# A nanobody against a DUF4177 domain-containing protein

The surface this binder covers combines a helix, a strand with an exposed backbone edge, and several nearby leucines. It belongs to a DUF4177 domain-containing protein from Gammaproteobacteria. The binder is a 122-residue nanobody with three binding loops, CDR1 to CDR3.

Target: MFTQSSFRISCILAMLLLSTSATAGQNWEYLVKTYPLLGNDGALTQALNKLGEQQWELVNCAKGSAKLTCIFKRPTKGA

Starting binder: QVQLVESGGGSVQPGESLRLSCQASGRISEIFFMAWYRQAPGKQRELVARIFYSGTTKYGDSAWGRFTISRDNTRNTVYLQMTSLNVEDTAVYYCNGLIADPGNPDLFNNYWGRGTQVTVSS

A model of the two together, with the target as the first chain:
């Protein structure tokens, strides 16, 4: 009972560590885009779709008084 | 912290209807938009519908005329009413939201739910 539980815990931890190790060396490329806040619902949707086709993932947006500034990231291809 | 939790997925027959729900939980001060995406096996994830805090909605091509996004701001919940379902609608449906950070309300973070399976089969 205890031995099998310890084995399962160790395997889970090893898998989690392998997963984090696989991402630990990951480099990221970043992109910053600014959109007018007024009337930008359609433009933002188009930008999200187009950037997504290029593997950009939205991280967040900062809302200012007249603009929305958004940060995107993607994995860096080949060193 | 902010979490998006989908519900309402399941198996239905062609022609039937299904309503998905997504609740944003945690300290929610402002939602810029909420959206539904879906991903069928072997296909790219695609937008189904988005609703902005302004009330403006946008629909993906596959959803137009059959699906309706709506919201209940008192519960921080969005719904996807799906009608006239067919087998091509079989997919995992993901909730997505751009939601104000609890510690910095001028910063909006992009959140994803874990998804809910919708299966349409005869």

Every structure and every effect on binding here is computed, not measured. Residues are numbered sequentially along each chain, without an antibody numbering scheme. Each trial makes substitutions in the working design, the best binder so far, and is compared with it.

## The aromatic contacts and their neighbours

Trial 1. How does binding shift, if at all, with Phe32Tyr and Leu98Phe?

Result: It is predicted to shift sharply downward. In CDR1, Phe32 rests against target Leu37, Leu44 and Leu68; in CDR3, Leu98 meets target Leu58 and Cys61. Both replacements add bulk, and the variant cannot be placed reliably. We cannot tell which is responsible.

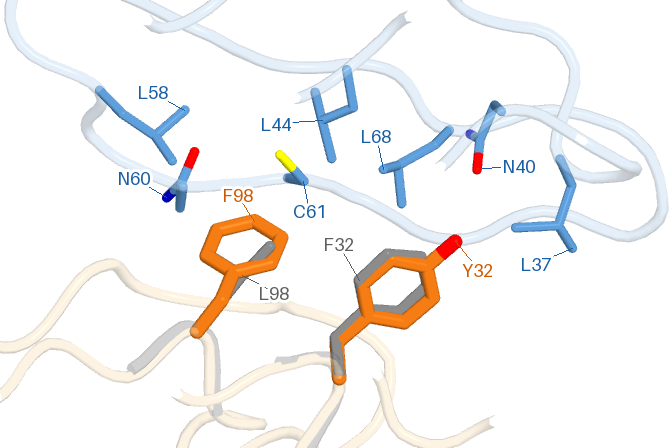
Phe32Tyr and Leu98Phe laid onto the earlier pose near target Leu37, Leu58 and Cys61, with old side chains gray, new ones orange and target residues blue. Each close-up shows one of several predicted models, with close polar atoms joined by dashes; the text follows the consensus of the predictions, so the two can differ.

Trial 2. After Phe52Tyr, how well does the nanobody bind?

Result: Probably less well than before. Phe52, in CDR2, lies against Asp41 and Leu44 of the target helix. Tyrosine adds only a hydroxyl, yet the model finds no dependable arrangement, leaving the cause unclear.

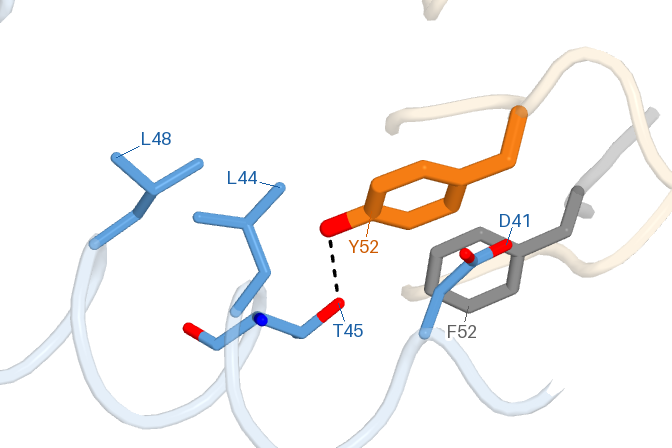
Phe52Tyr beside target Asp41, Leu44, Thr45 and Leu48.

Trial 3. What change in predicted affinity follows Phe33Ala and Ser54Thr?

Result: Predicted affinity falls. Phe33 in CDR1 covers target Leu48, and Ser54 in CDR2 hydrogen-bonds to target Asp41. The variant's placement is uncertain. Removing the ring may cost hydrophobic contact, or threonine's methyl may disturb the bond.

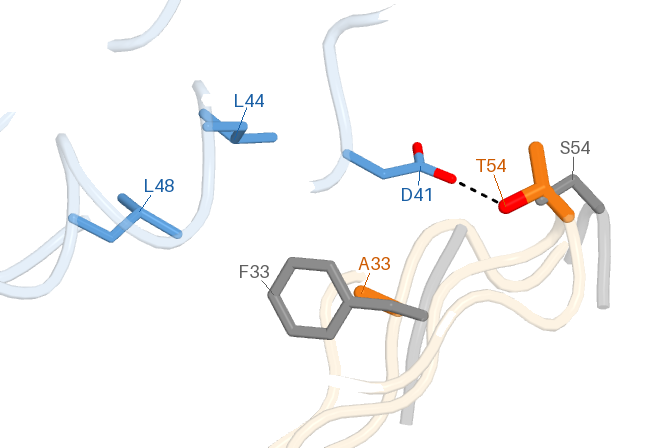
Phe33Ala and Ser54Thr near target Asp41, Leu44 and Leu48.

Trial 4. Is Leu98Tyr with Asp106Gly positive, negative or null for affinity?

Result: Strongly negative, most likely. Besides Leu98's packing, this involves a backbone hydrogen bond between CDR3's Asp106 and target Lys63. No trustworthy complex emerges. Tyrosine could crowd the target strand, while glycine could loosen the loop.

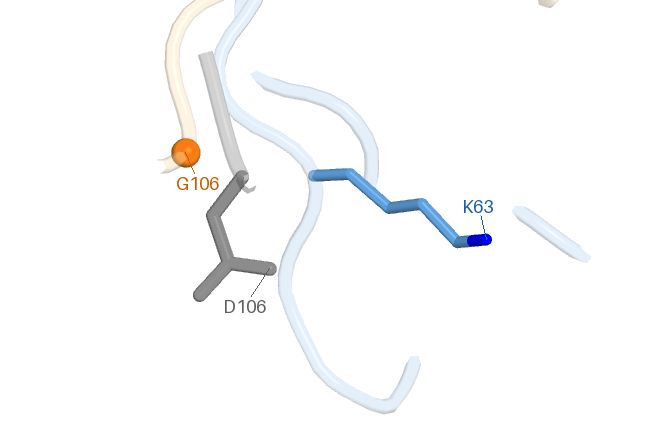
Asp106Gly near target Lys63, laid onto the earlier pose.

Trial 5. Does Thr56Tyr improve, impair or maintain binding?

Result: It likely impairs it. Thr56, in CDR2, both touches target Asp41 and hydrogen-bonds to it. Tyrosine lies against target Asp41 and Gly42 but drops the bond, and the added surface apparently does not compensate.

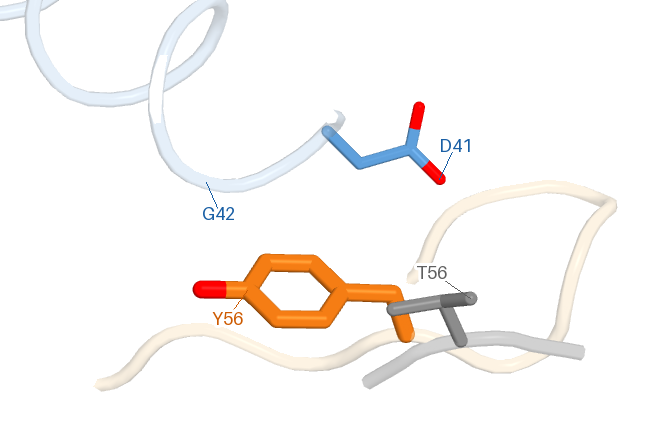
Thr56Tyr beside target Asp41 and Gly42.

## The strand edge and the helix face

Trial 6. Should we worry about Asn110Lys, or welcome it?

Result: Worry, as binding is predicted to worsen greatly. Asn110, in CDR3, packs against target Leu58, hydrogen-bonds to its backbone, and pairs backbone to backbone with target Val59. With lysine, the binding position becomes uncertain. A short amide probably fits this edge in a way a long, charged chain cannot.

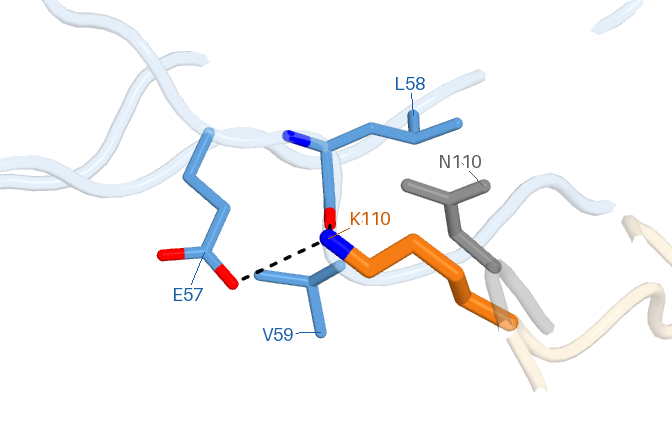
Asn110Lys near target Glu57, Leu58 and Val59.

Trial 7. Which way, if any, does binding move with Tyr53Ser and Lys58Asn?

Result: It is predicted to move upward. Both lie in CDR2, where position 53 makes no lasting target contact before or after. Binder Lys58 only leans on target Gly42, whereas asparagine packs against target Thr45 and hydrogen-bonds to target Asn49.

The binder also gains a salt bridge from framework Arg45 to target Glu57, a bond from Arg50 to target Asn49, and contact between Phe33 and target Leu58, while Thr56 loses its bond. The amide plausibly suits the polar helix face, though neither substitution is tested alone. Both enter the working design.

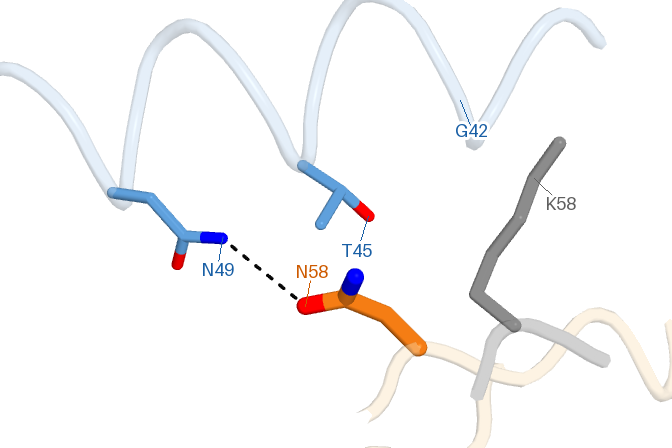
Lys58Asn beside target Gly42, Thr45 and Asn49.

Trial 8. How well does the binder hold on after Asp106Glu?

Result: Probably about as well as before. The bond to target Lys63 uses the backbone, so it survives the longer side chain. Binder Trp112 gains a bond to target Glu57, while binder Asn58 and Phe33 each lose a contact. The working design keeps Asp106.

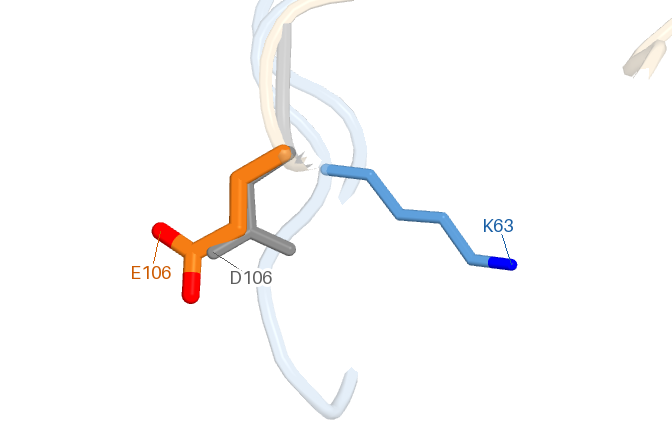
Asp106Glu beside target Lys63.

Trial 9. What happens to predicted affinity with Phe32Leu and Leu107Asn?

Result: Predicted affinity falls. Leu32 reaches only target Leu68, giving up Leu37 and Leu44. In CDR3, position 107 trades packing against target Asn60 for a hydrogen bond to it. Despite gains elsewhere, the smaller side chain at 32 may leave too much of the leucine cluster uncovered.

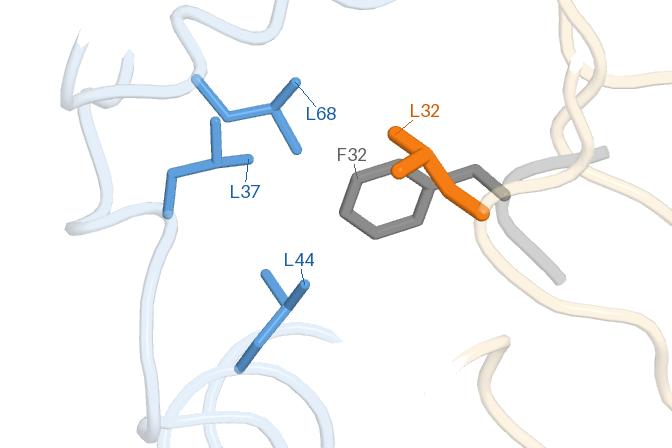
Phe32Leu beside target Leu37, Leu44 and Leu68.

Trial 10. Would you rate Glu30Asp with Phe52Asn positive, negative or null?

Result: Null, most likely. In CDR1, the shorter Asp30 only grazes target Lys63, losing glutamate's salt bridge. Asn52 gives up the ring's contact with target Thr45 but still touches Asp41 and now hydrogen-bonds to it. Gains and losses may cancel, and neither substitution is kept.

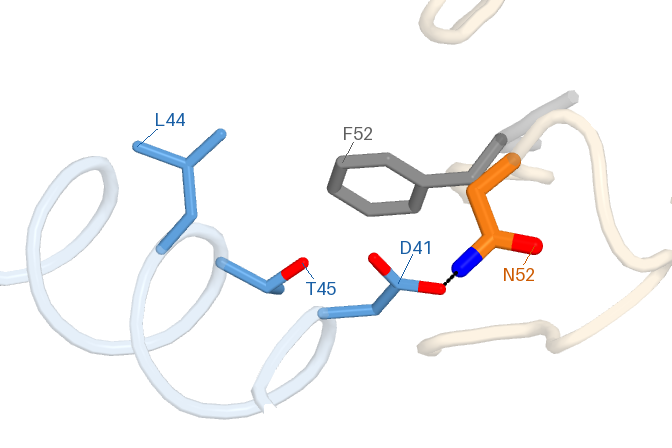
Phe52Asn near target Asp41, Leu44 and Thr45.

Trial 11. Do Phe52Ile and Asn110Phe improve, impair or maintain binding?

Result: They likely impair it severely. The model cannot settle on a complex. Isoleucine replaces a flat ring on the target helix with a branched chain, and phenylalanine cannot make Asn110's side-chain bond to target Leu58. The latter echoes trial 6, though either could contribute.

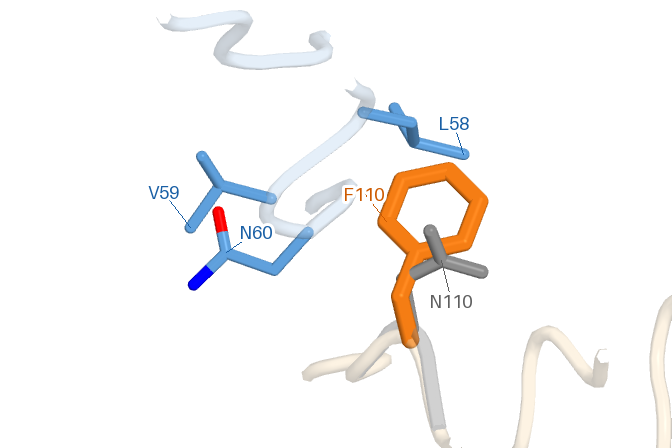
Asn110Phe near target Leu58, Val59 and Asn60, laid onto the earlier pose.

Trial 12. Are Phe33Leu and Phe108Trp cause for concern or for hope?

Result: Concern, since predicted binding is far weaker. Phe33 touches target Leu58, but leucine finds no steady partner. In CDR3, Trp108 keeps its backbone bond to target Cys61 and its packing on Lys63, and also reaches target Leu68. Meanwhile, binder Phe32 loses target Leu37 and Leu68. The larger ring may displace its neighbour, or the shortened position 33 may unsettle CDR1.

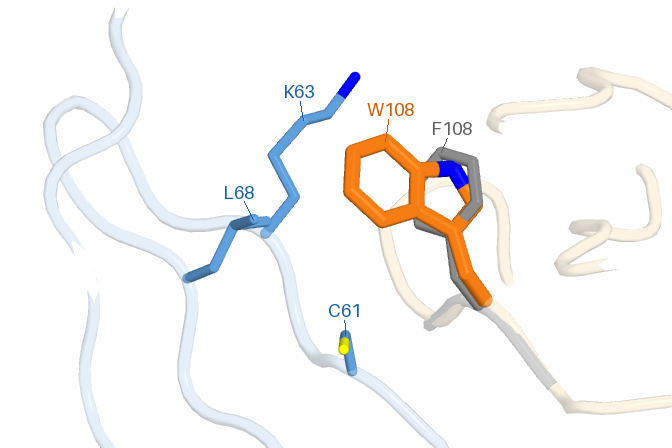
Phe108Trp beside target Cys61, Lys63 and Leu68.

## The leucine cluster, the helix and nearby loop positions

Trial 13. How does binding shift, if at all, with Phe32Tyr and Phe52Tyr?

Result: It is predicted to shift upward, and both are carried forward. Tyr32 keeps target Leu37 and Leu68 but lets go of Leu44. Tyr52 packs against target Asp41 and Leu44, and adds hydrogen bonds to the backbone of Asp41 and Thr45 and to Thr45's side chain. Binder Arg50 and Asn58 switch their bonds from target Asn49 to Thr45, and Phe33 moves from target Leu58 to Leu48.

Why does Phe52Tyr fare differently in trial 2? It now has Tyr32, Ser53 and Asn58 for company, so its value seems to depend on the surrounding binder residues.

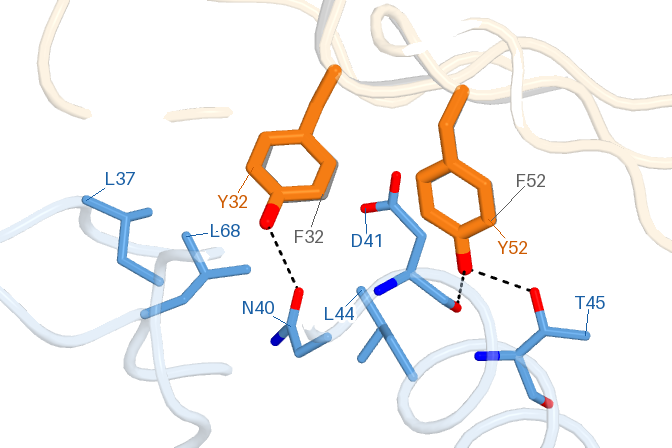
Phe32Tyr and Phe52Tyr near target Leu37, Asp41, Leu44, Thr45 and Leu68.

Trial 14. After Glu30Tyr and Tyr32Asp, how well does the nanobody bind?

Result: Probably far less well. No reliable placement is found. Tyr30 cannot form glutamate's salt bridge with target Lys63, and Asp32 brings a charge to where a ring covers target leucines. Either could be costly.

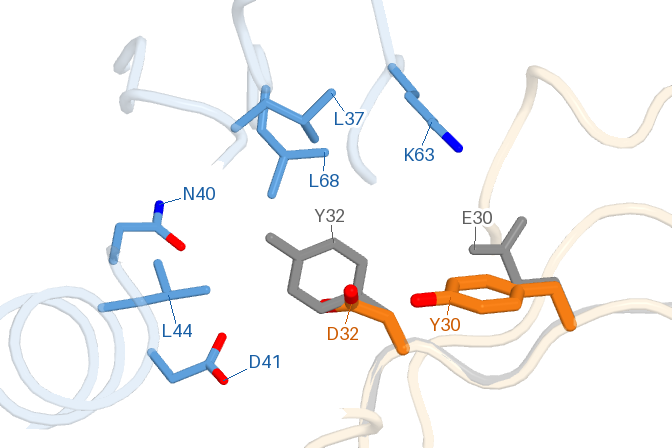
Glu30Tyr and Tyr32Asp laid onto the earlier pose near target Leu37, Lys63 and Leu68.

Trial 15. How does predicted affinity respond to Tyr52Glu?

Result: It falls steeply. Tyrosine's packing and hydrogen bonds give way to glancing contact with target Asn40, Gly42 and Thr45. Binder Ser54 and Thr56 also lose their hold on target Asp41. Since neutral asparagine appears tolerated here, repulsion between glutamate and Asp41 is a reasonable inference.

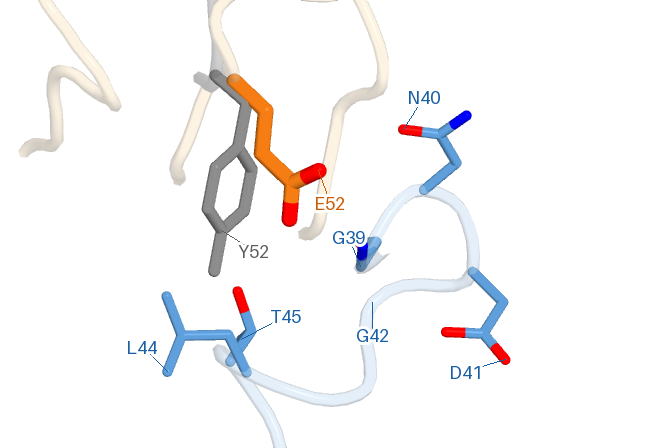
Tyr52Glu near target Asn40, Asp41, Gly42 and Thr45.

Trial 16. Is Leu98Tyr positive, negative or null for affinity?

Result: Strongly negative, most likely. Leucine fits against target Leu58 and Cys61, whereas the tyrosine variant has no convincing docked position. This time the substitution stands alone. With trials 1 and 4, it suggests too little room for an aromatic ring.

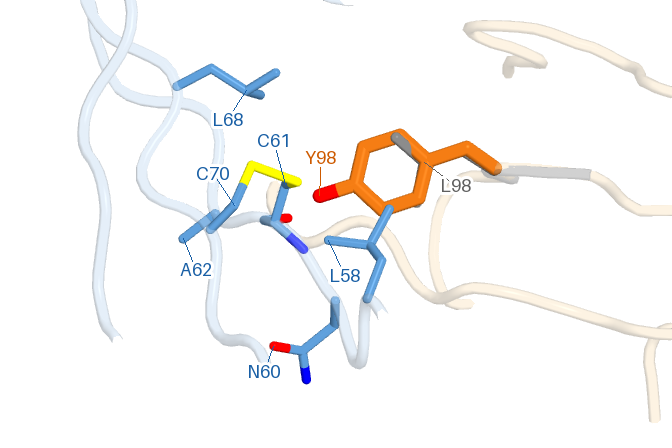
Leu98Tyr near target Leu58, Cys61 and Leu68, laid onto the earlier pose.

Trial 17. Would Ser29Gly improve, impair or maintain binding?

Result: It likely improves it, and joins the working design. Neither residue at this CDR1 position steadily touches the target, and the only new contact is between binder Leu107 and target Ala62. The contacts do not really explain the gain; glycine may let the loop bend more comfortably.

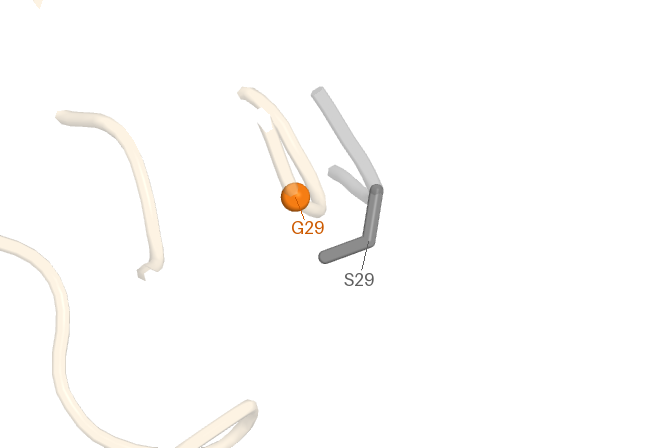
Ser29Gly, with no target residue close enough to be drawn.

Trial 18. Should Tyr32Leu and Tyr52Phe worry us or encourage us?

Result: They should worry us, as binding is predicted to worsen. Leu32 keeps target Leu68 but loses Leu37, much as in trial 9. Phe52 still lies against target Asp41 and Leu44 but, lacking the hydroxyl, makes none of tyrosine's hydrogen bonds. Both losses may count.

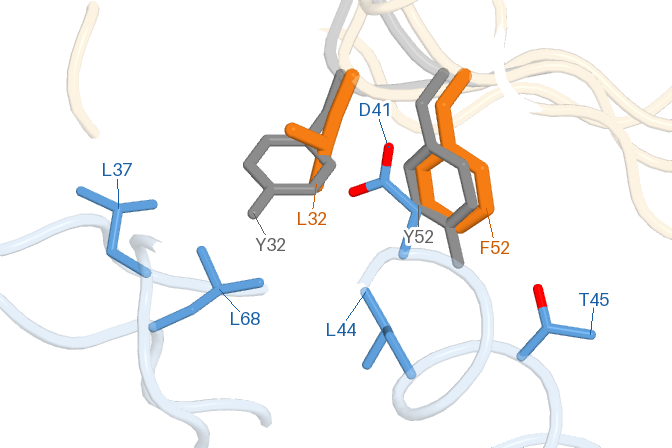
Tyr32Leu and Tyr52Phe near target Leu37, Asp41, Leu44, Thr45 and Leu68.

Trial 19. Where does binding go with Tyr52Asp and Asn109Gly?

Result: Sharply downward, by prediction. The model cannot position this variant with confidence. Aspartate puts another acid near target Asp41, recalling trial 15. Asn109 only brushes target Val59 and Asn60, but glycine could still alter the shape of CDR3.

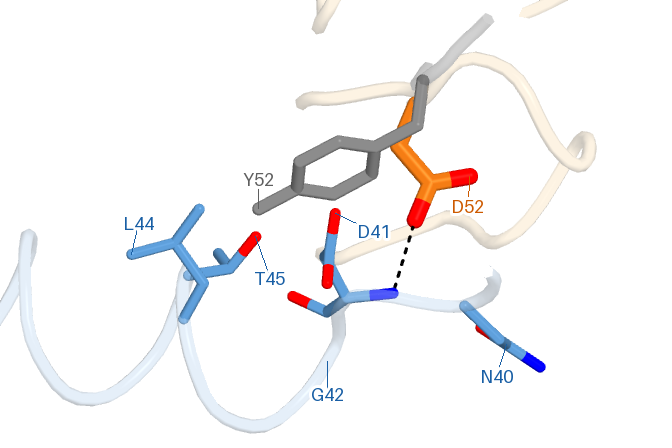
Tyr52Asp near target Asp41, Leu44 and Thr45.

## The whole interface

The best design, from trial 17, carries Ser29Gly, Phe32Tyr, Phe52Tyr, Tyr53Ser and Lys58Asn. It is predicted to bind far better than the start, and its interface is modelled with confidence.

Final binder: QVQLVESGGGSVQPGESLRLSCQASGRIGEIYFMAWYRQAPGKQRELVARIYSSGTTNYGDSAWGRFTISRDNTRNTVYLQMTSLNVEDTAVYYCNGLIADPGNPDLFNNYWGRGTQVTVSS

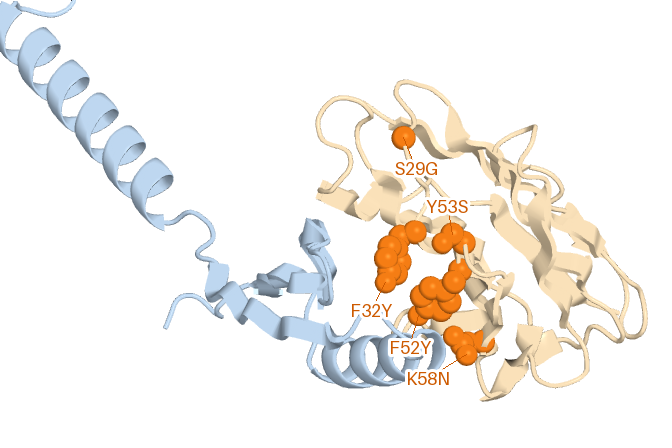
The final complex, with the target pale blue, the binder pale orange, and side chains that differ from the start as orange spheres.

What does this target want? Along its strand, the predictions favor backbone pairing from binder positions 106, 108 and 110, with a compact leucine at 98 and an asparagine at 110. Over its leucines, they favor aromatic rings at binder positions 32 and 33.

On its helix, they favor polar partners for Asp41 and Thr45: binder Arg50, Ser54 and Asn58, plus Tyr52 when accompanied by Tyr32, Ser53 and Asn58. Glycine is preferred at binder position 29. Binder Glu30 and Arg45 supply salt bridges to target Lys63 and Glu57, though the first may be dispensable.

The predictions argue against acids at 52, rings at 98, tyrosine at 56, and long or bulky replacements at 110. Shrinking 32 or 33 also looks unwise, although that evidence comes only from paired substitutions.